# Fitting a nanobody to pyruvate dehydrogenase E2

This site on pyruvate dehydrogenase E2 from Stigmatella aurantiaca poses a problem of mixed chemistry. Its strands and loops place aromatic and aliphatic side chains among glycines, asparagines, serines and acidic residues. A binder has to cover the oily patches without burying polar groups that have no partner.

Target sequence: MATRAPGGFVVLALKGTNTRMNVFEVNASDLAGINQLSINAPAGSLVVINIRGASATLSNLGIAMGGGINQKGILYNFVDATTLQASSIGLWGTVLAPYARVTFNNGAWDGGIYAVSMTGTAEGHLNVLRDRAACP

Starting nanobody (VHH): QVQLVESGGGLVQVGGSLRLSCVVSGSFSVLLSMGWYRQAPGKRREMVADIQRDGSTKYAGSVKGRFTISRDNAKKTSYLQMNNVKPEDTGVYYCRLLSFNVYWGQGTQVTVSS

Predicted complex (target, then binder):
């Protein structure tokens, strides 16, 4: 479930209660202009975020985890993006962007990135996706 | 546990200057960006200034040319130099740290008097 907070600071909140799998549908445009992505789901569960849109921009965005979920349980599935531009973001989880050229600057990830190509200055920390549900 | 402590707020006369500081303590994996936001009574919290990991900066149009953000990574500190202040700059100023998570300070009051 996605909500926006009042007062000009924009939070996209995803809350799942299923102990096994929680799936969310968002447009890439819904990620533009937010200040925080909040992901709340049970420990040991998998969160799959299906993101639609031909291009995606993630900028100056914080990711908060709650309810017990950690980065090993989070999958960002960019369904159709051919470009993904990320800057000043710390990505908790695994990015699956099979059709995208990724540019990632001034940031970090803790998980994994699967893409056509990746360039930029971001630093990476390997943490393998826990449940590889539908992944190859 | 990451803590952000703002200081330097207070009363300042129109046209004057004030320097805000934000000291970060605690354990976090990376320091990506630091920024300053402000909130006037009855209004939305708005971005004032941001400084990225590579030192590049961004400012709200209303403060460009008057405010300068800087950071000292060794001291885990960001600074907001506020020059030529105006009444509309009155509000609570919040420090923001971007790591993987977003962290906020408690805020410091700035009051611009005519």
């Amino acid at each position: 479930m996605a909500t926006r907070a009042p007062g000009g600071f924009v939070v996209l909140a995803l809350k799942g209660t299923n102990t096994r799998m929680n799936v969310f549908e968002v447009n890439a445009s819904d990620l533009a202009g937010i200040n925080q992505l909040s992901i709340n789901a049970p420990a040991g569960s998998l969160v799959v975020i299906n993101i639609r849109g031909a291009s995606a921009t993630l900028s100056n965005l914080g990711i908060a985890m709650g309810g017990g979920i950690n980065q090993k349980g989070i999958l960002y599935n960019f369904v159709d993006a051919t470009t993904l531009q990320a800057s000043s973001i710390g990505l908790w989880g695994t990015v699956l962007a099979p059709y995208a050229r990724v540019t990632f600057n001034n940031g970090a990830w803790d998980g994994g990135i699967y893409a056509v190509s990746m360039t930029g200055t971001a630093e990476g920390h390997l943490n393998v996706l826990r449940d590889r549900a539908a992944c190859p | 546990q990451v803590q952000l402590v703002e200081s330097g707020g207070g009363l300042v006369q129109v046209g004057g200057s004030l320097r805000l500081s934000c000291v970060v303590s605690g354990s976090f994996s990376v320091l990506l960006s630091m920024g300053w936001y402000r909130q006037a009574p009855g209004k939305r919290r708005e971005m004032v200034a941001d400084i990225q990991r590579d030192g590049s900066t961004k400012y709200a149009g209303s403060v460009k040319g008057r405010f300068t953000i800087s950071r000292d990574n060794a001291k885990k500190t960001s600074y907001l130099q506020m020059n030529n202040v105006k009444p509309e700059d009155t509000g609570v100023y919040y420090c923001r740290l971007l790591s993987f998570n977003v962290y906020w300070g408690q805020g410091t009051q700035v009051t611009v008097s005519s």

The structures and binding outcomes described here come from computational prediction, and none is measured. Residues are numbered sequentially along each chain, without an antibody numbering scheme. Each mutant is compared with the parent sequence, meaning the best design up to that point.

## The CDR3 and CDR2 loops

Is it true that S99→L, in the binder's CDR3, leaves predicted binding unaffected?

Result: No, predicted binding drops. Serine only grazes the target's G90, and the larger leucine does no more. Elsewhere, binder R53 stops packing against target N106. The local contacts do not explain the decline, and the change is dropped.

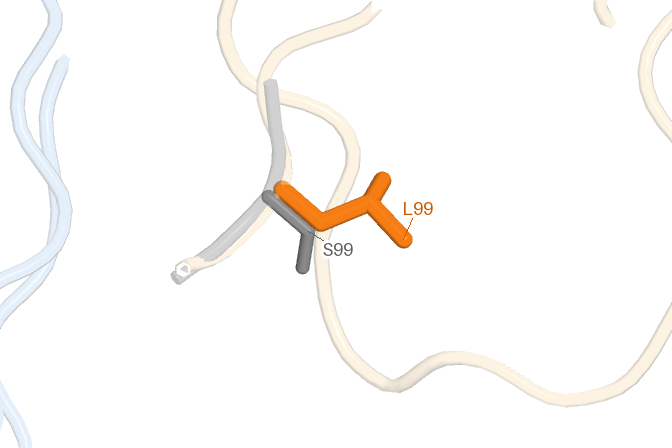
S99→L, with no target residue near enough to draw; close-ups show the old side chain in gray, the new one in orange and any target residues in blue. Each close-up shows one of several predicted models, with close polar atoms joined by dashes; the discussion ignores those that don't recur across predictions.

Does R53→T, in CDR2, raise, lower or preserve predicted binding?

Result: It lowers it. Arginine lies against the target's N106 and forms a salt bridge with its E123, whereas the mutant cannot be placed with confidence. Threonine is short and uncharged, so it probably cannot reach or complement that acid. R53 stays.

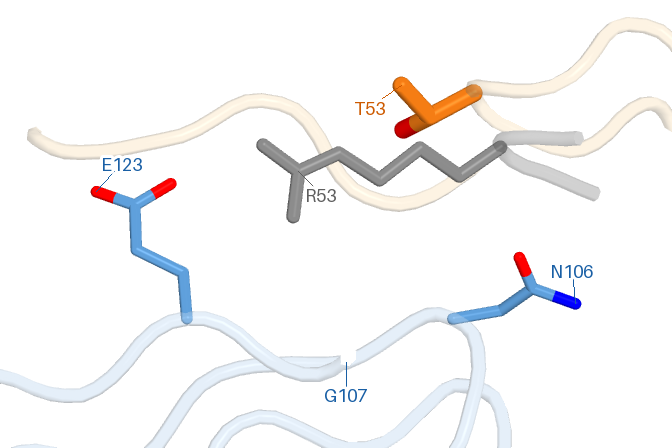
R53→T beside target residues N106, G107 and E123.

What is the predicted outcome of Q52→E + R96→Q, in CDR2 and CDR3 respectively?

Result: An improvement. Q52 hydrogen-bonds to the target's S88 and N106, and glutamate keeps only the N106 bond in this model. R96 bonds to target N60, including its backbone, while glutamine merely brushes target F9.

The contacts therefore offer no obvious reason for the gain. The pair makes the binder more negative, but neither change is tested alone, so neither can take the credit. Both enter the parent sequence.

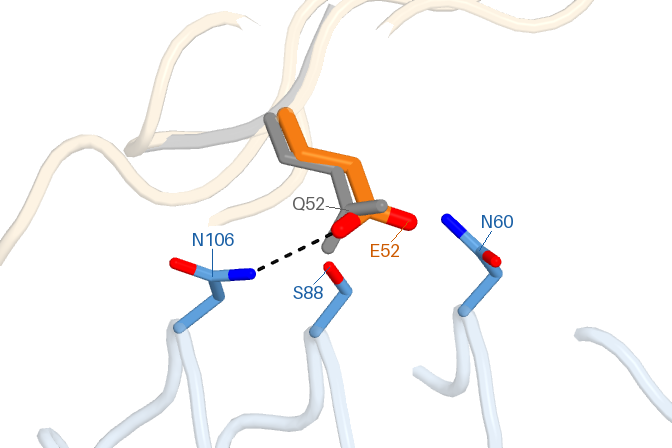
The Q52→E change, with target residues N60, S88 and N106.

## CDR1 and the CDR3 turn

Is it true that L32→V, in CDR1, makes no difference to predicted binding?

Result: No, it is predicted to fall sharply. Leucine rests on the target's I89 and G107, and with valine no reliable binding pose emerges. Valine is also hydrophobic, but it is shorter and branches closer to the backbone, which suggests that reach and shape matter here. L32 is retained.

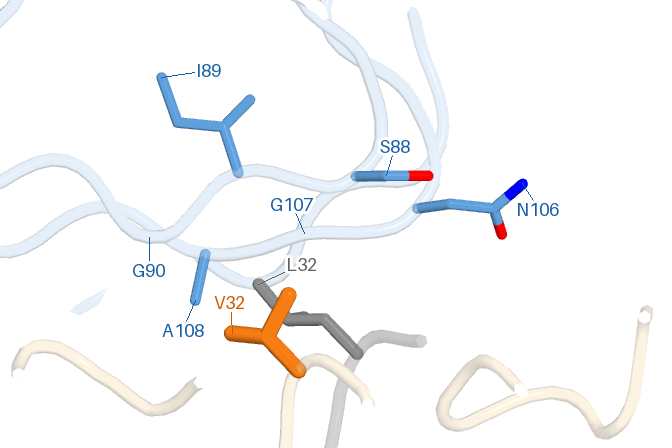
L32→V near target residues I89, G107 and A108.

Does S99→L raise, lower or preserve predicted binding now that the parent sequence carries E52 and Q96?

Result: It lowers it greatly. Serine again has only marginal contact with the target's G90, but this time the leucine mutant has no dependable pose. Leucine fares poorly in both backgrounds, perhaps through an effect on the shape of CDR3, although the contacts cannot establish that. Serine remains.

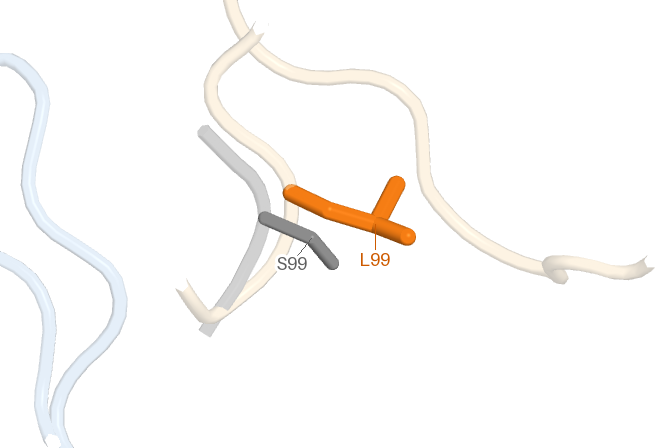
S99→L in the updated parent sequence, with no target residue close enough to be shown.

What does N101→T, in CDR3, do to predicted binding?

Result: It improves it. Asparagine hydrogen-bonds to the target's W92, whereas threonine bonds to the backbone of target I63. Binder V30 also gains packing against target A108 and E123.

The neighbouring binder residue, F100, already pairs its backbone with I63, so threonine's short hydroxyl side chain may reinforce the loop's hold on that strand. T101 is carried forward.

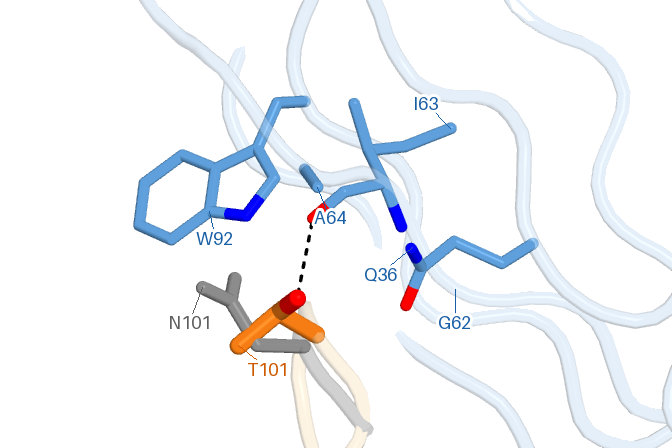
N101→T among target residues G62, I63, A64 and W92.

## Around the target's N106 and W92

Is it true that predicted binding is indifferent to D54→F, in CDR2?

Result: No, it drops steeply. Aspartate packs against the target's N106 and hydrogen-bonds to it, with a backbone bond as well. Phenylalanine hardly reaches N106. Binder V30 also loses target A108 and E123, and binder D50 loses its bond to target N60.

A bulky ring cannot replace a carboxylate as a partner for an amide, and the distant losses suggest that the whole fit shifts. D54 stays.

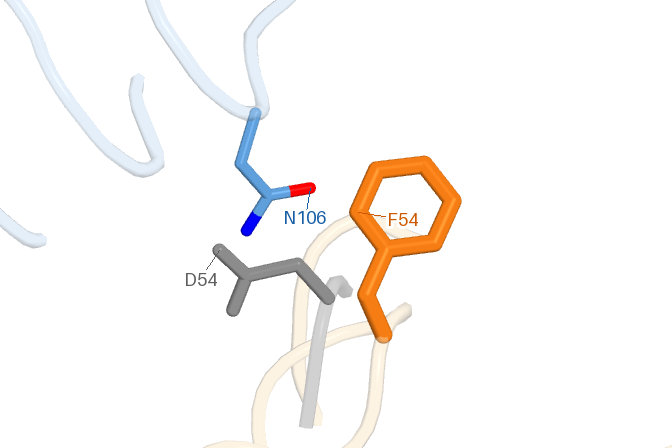
D54→F next to target residue N106.

Does L32→D raise, lower or preserve predicted binding?

Result: It lowers it by a wide margin. In this parent sequence leucine packs on the target's G107, and the aspartate mutant has no trustworthy placement. Like valine, aspartate is shorter than leucine, and it probably pays an added cost for shedding water from its charge. The change is discarded.

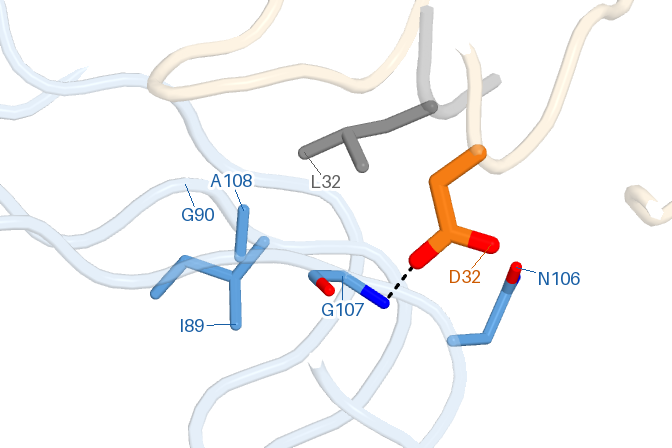
L32→D facing target residues I89, G107 and A108.

What is the predicted outcome of E52→K, in CDR2?

Result: A large reduction. Glutamate by now hydrogen-bonds to the target's S87 and N106 and packs on its S88. Lysine only rests against N106. Binder D54 loses a bond to N106, D50 its bond to target N60, and V30 its contact with target E123.

Glutamate and the original glutamine can both accept hydrogen bonds, while lysine's charged tip only donates them. That difference plausibly unsettles this polar cluster. E52 is kept.

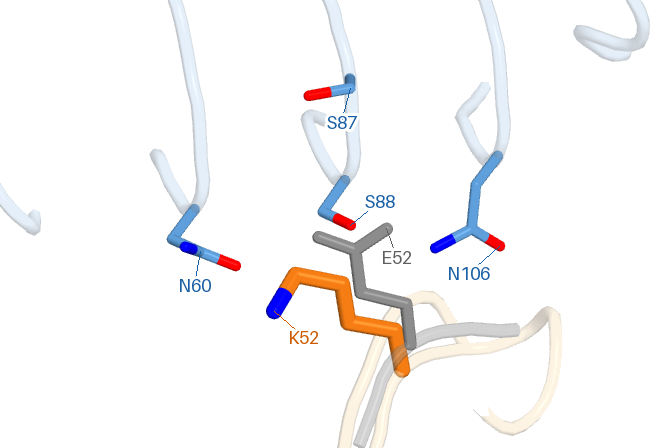
E52→K with target residues N60, S87, S88 and N106.

Is it true that F100→G, in CDR3, leaves predicted binding intact?

Result: No, the predicted loss is severe. Phenylalanine sits against the target's G90, L91, W92, A108, W109 and D110, while its backbone bonds to that of target I63. The glycine mutant yields no convincing pose. Glycine could still make a backbone bond, but it leaves this broad patch uncovered and probably loosens the loop. F100 remains.

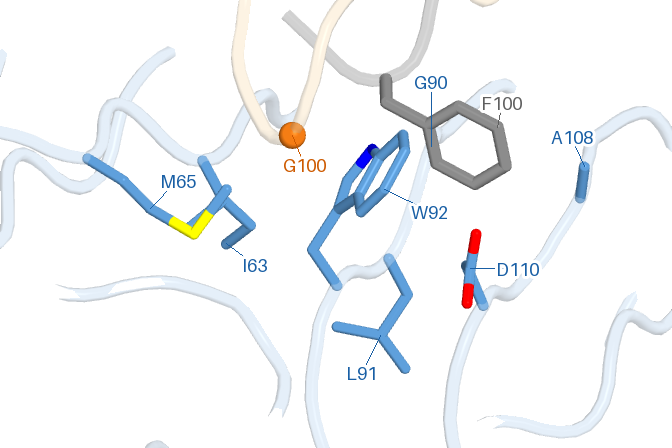
F100→G over target residues I63, G90, L91, W92, A108 and D110.

## The target's N60 and the neighbouring strands

Does D50→Y, in CDR2, raise, lower or preserve predicted binding?

Result: It raises it. Aspartate hydrogen-bonds to the target's N60, and tyrosine packs against that residue instead. Binder V30 loses its contact with target E123, evidently a tolerable loss. Covering N60 with a ring may be worth more than a bond that requires a charged group to give up water. Y50 joins the parent sequence.

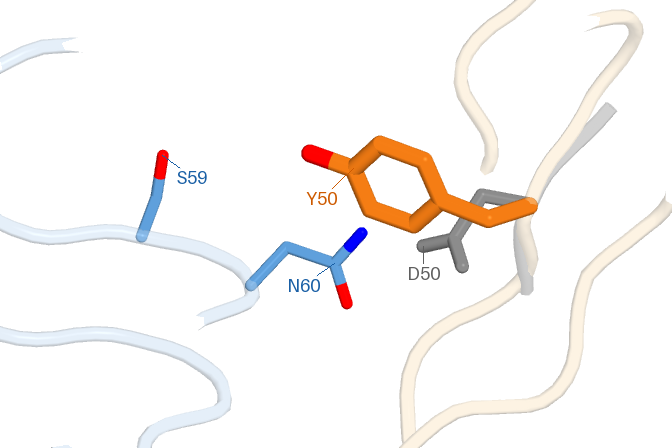
D50→Y beside target residues S59 and N60.

What is the predicted outcome of L32→E + F100→Y, in CDR1 and CDR3?

Result: A large reduction. In the parent sequence, L32 rests on the target's G107 and F100 covers the patch around its W92. The double mutant cannot be positioned reliably.

Both changes add polarity where nonpolar side chains pack. Given the other substitutions at position 32, glutamate alone could account for the decline, so the effect of tyrosine remains unknown. Neither change is kept.

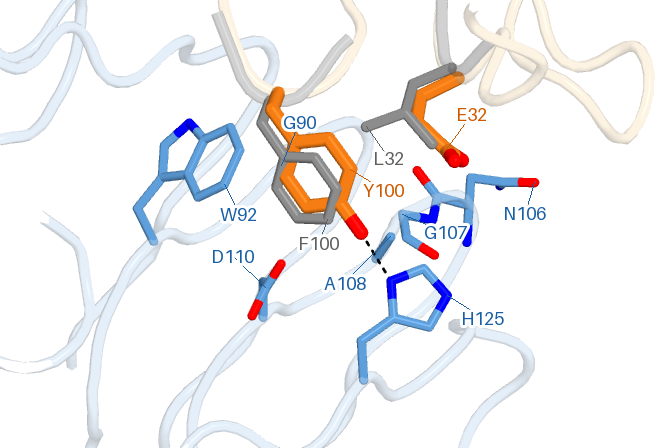
L32→E + F100→Y, with target residues including G90, W92, G107, A108 and D110.

Is it true that L98→M, in CDR3, has no effect on predicted binding?

Result: No, predicted binding falls substantially. Leucine packs on the target's N60, L61 and S88, and methionine trades S88 for G62. Binder Y37 leaves target F9, and binder T101 loses its packing on target W92.

New contacts do form, from binder L32, Y37 and Q96 to target I89, N35 and N60 respectively, but they do not compensate. Leucine's branched shape may seat the loop better than a flexible, unbranched chain. L98 stays.

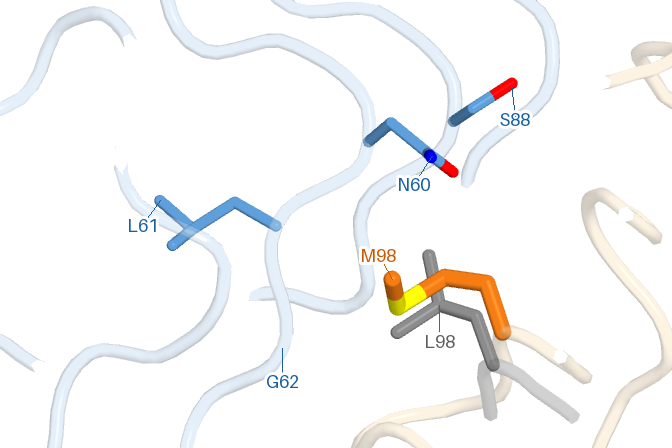
L98→M against target residues N60, L61, G62 and S88.

Does S33→L, in CDR1, raise, lower or preserve predicted binding?

Result: It raises it. Serine hydrogen-bonds to the target's N60, while leucine packs against both N60 and S88. Binder L32 gains contact with target A108, and binder Q96 bonds to N60. Leucine probably fills space that serine leaves open, while N60 still has a polar partner. L33 is adopted.

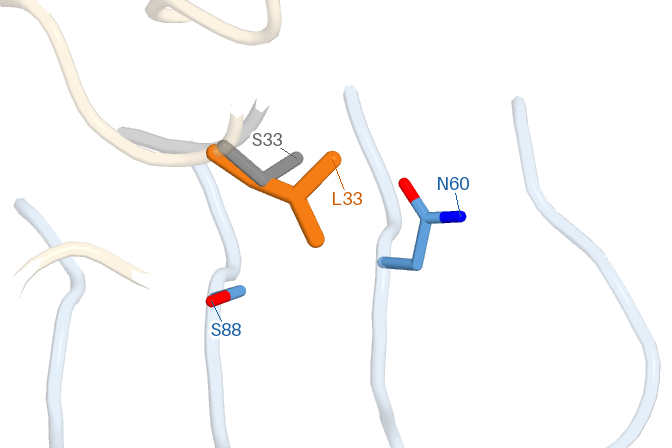
S33→L with target residues N60 and S88.

What does F100→D do to predicted binding?

Result: It reduces it drastically. Phenylalanine provides its broad packing around the target's W92 and its backbone bond to target I63, whereas the aspartate mutant has no credible pose. As with glycine, the ring is gone, and a negative charge near target D110 may add repulsion. F100 is retained.

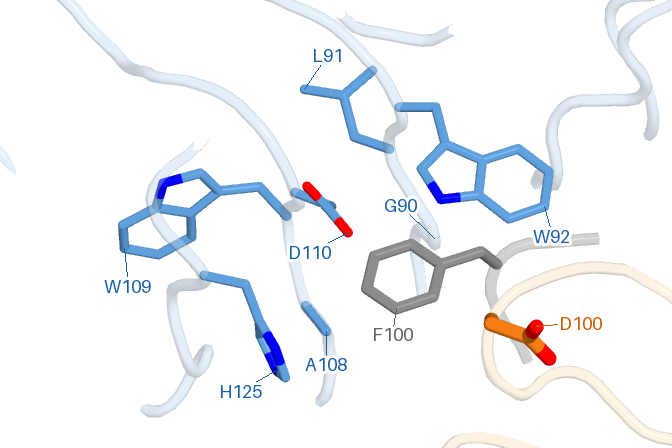
F100→D laid onto the parent sequence's pose, with target residues including G90, W92, A108, D110 and H125.

## The interface as a whole

The best design overall carries S33→L + D50→Y + Q52→E + R96→Q + N101→T. It is predicted to bind far better than the starting nanobody, and its interface is modelled with confidence.

Final sequence: QVQLVESGGGLVQVGGSLRLSCVVSGSFSVLLLMGWYRQAPGKRREMVAYIERDGSTKYAGSVKGRFTISRDNAKKTSYLQMNNVKPEDTGVYYCQLLSFTVYWGQGTQVTVSS

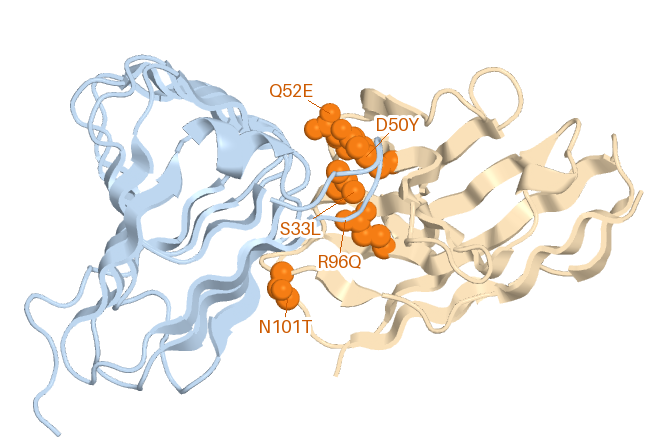
The final complex, with the target in pale blue, the binder in pale orange and side chains that differ from the start as orange spheres.

The predictions favor a nonpolar core of well-fitted shapes. Binder F100 covers the target's W92 patch, L32 lies on G107 and A108, and L98 meets N60, L61 and S88. Beside these, binder T101 bonds to the target's I63 backbone, while Y37, V102 and W104 pack on target F9.

The target's two central asparagines appear to want different partners. At N60, the predictions favor packing from binder positions 33 and 50, with Y37 and Q96 supplying hydrogen bonds, although Y50 shows no clear contact in the final model. At N106, they favor hydrogen-bond acceptors at binder positions 52 and 54, with R53 reaching across to target E123.

The changes to avoid, on these predictions, are shortening or charging L32, removing the F100 ring, shortening R53 to threonine, and placing lysine at 52, phenylalanine at 54 or leucine at 99. Even the seemingly mild L32→V and L98→M are strongly disfavored, so shape appears to matter here as well as hydrophobicity.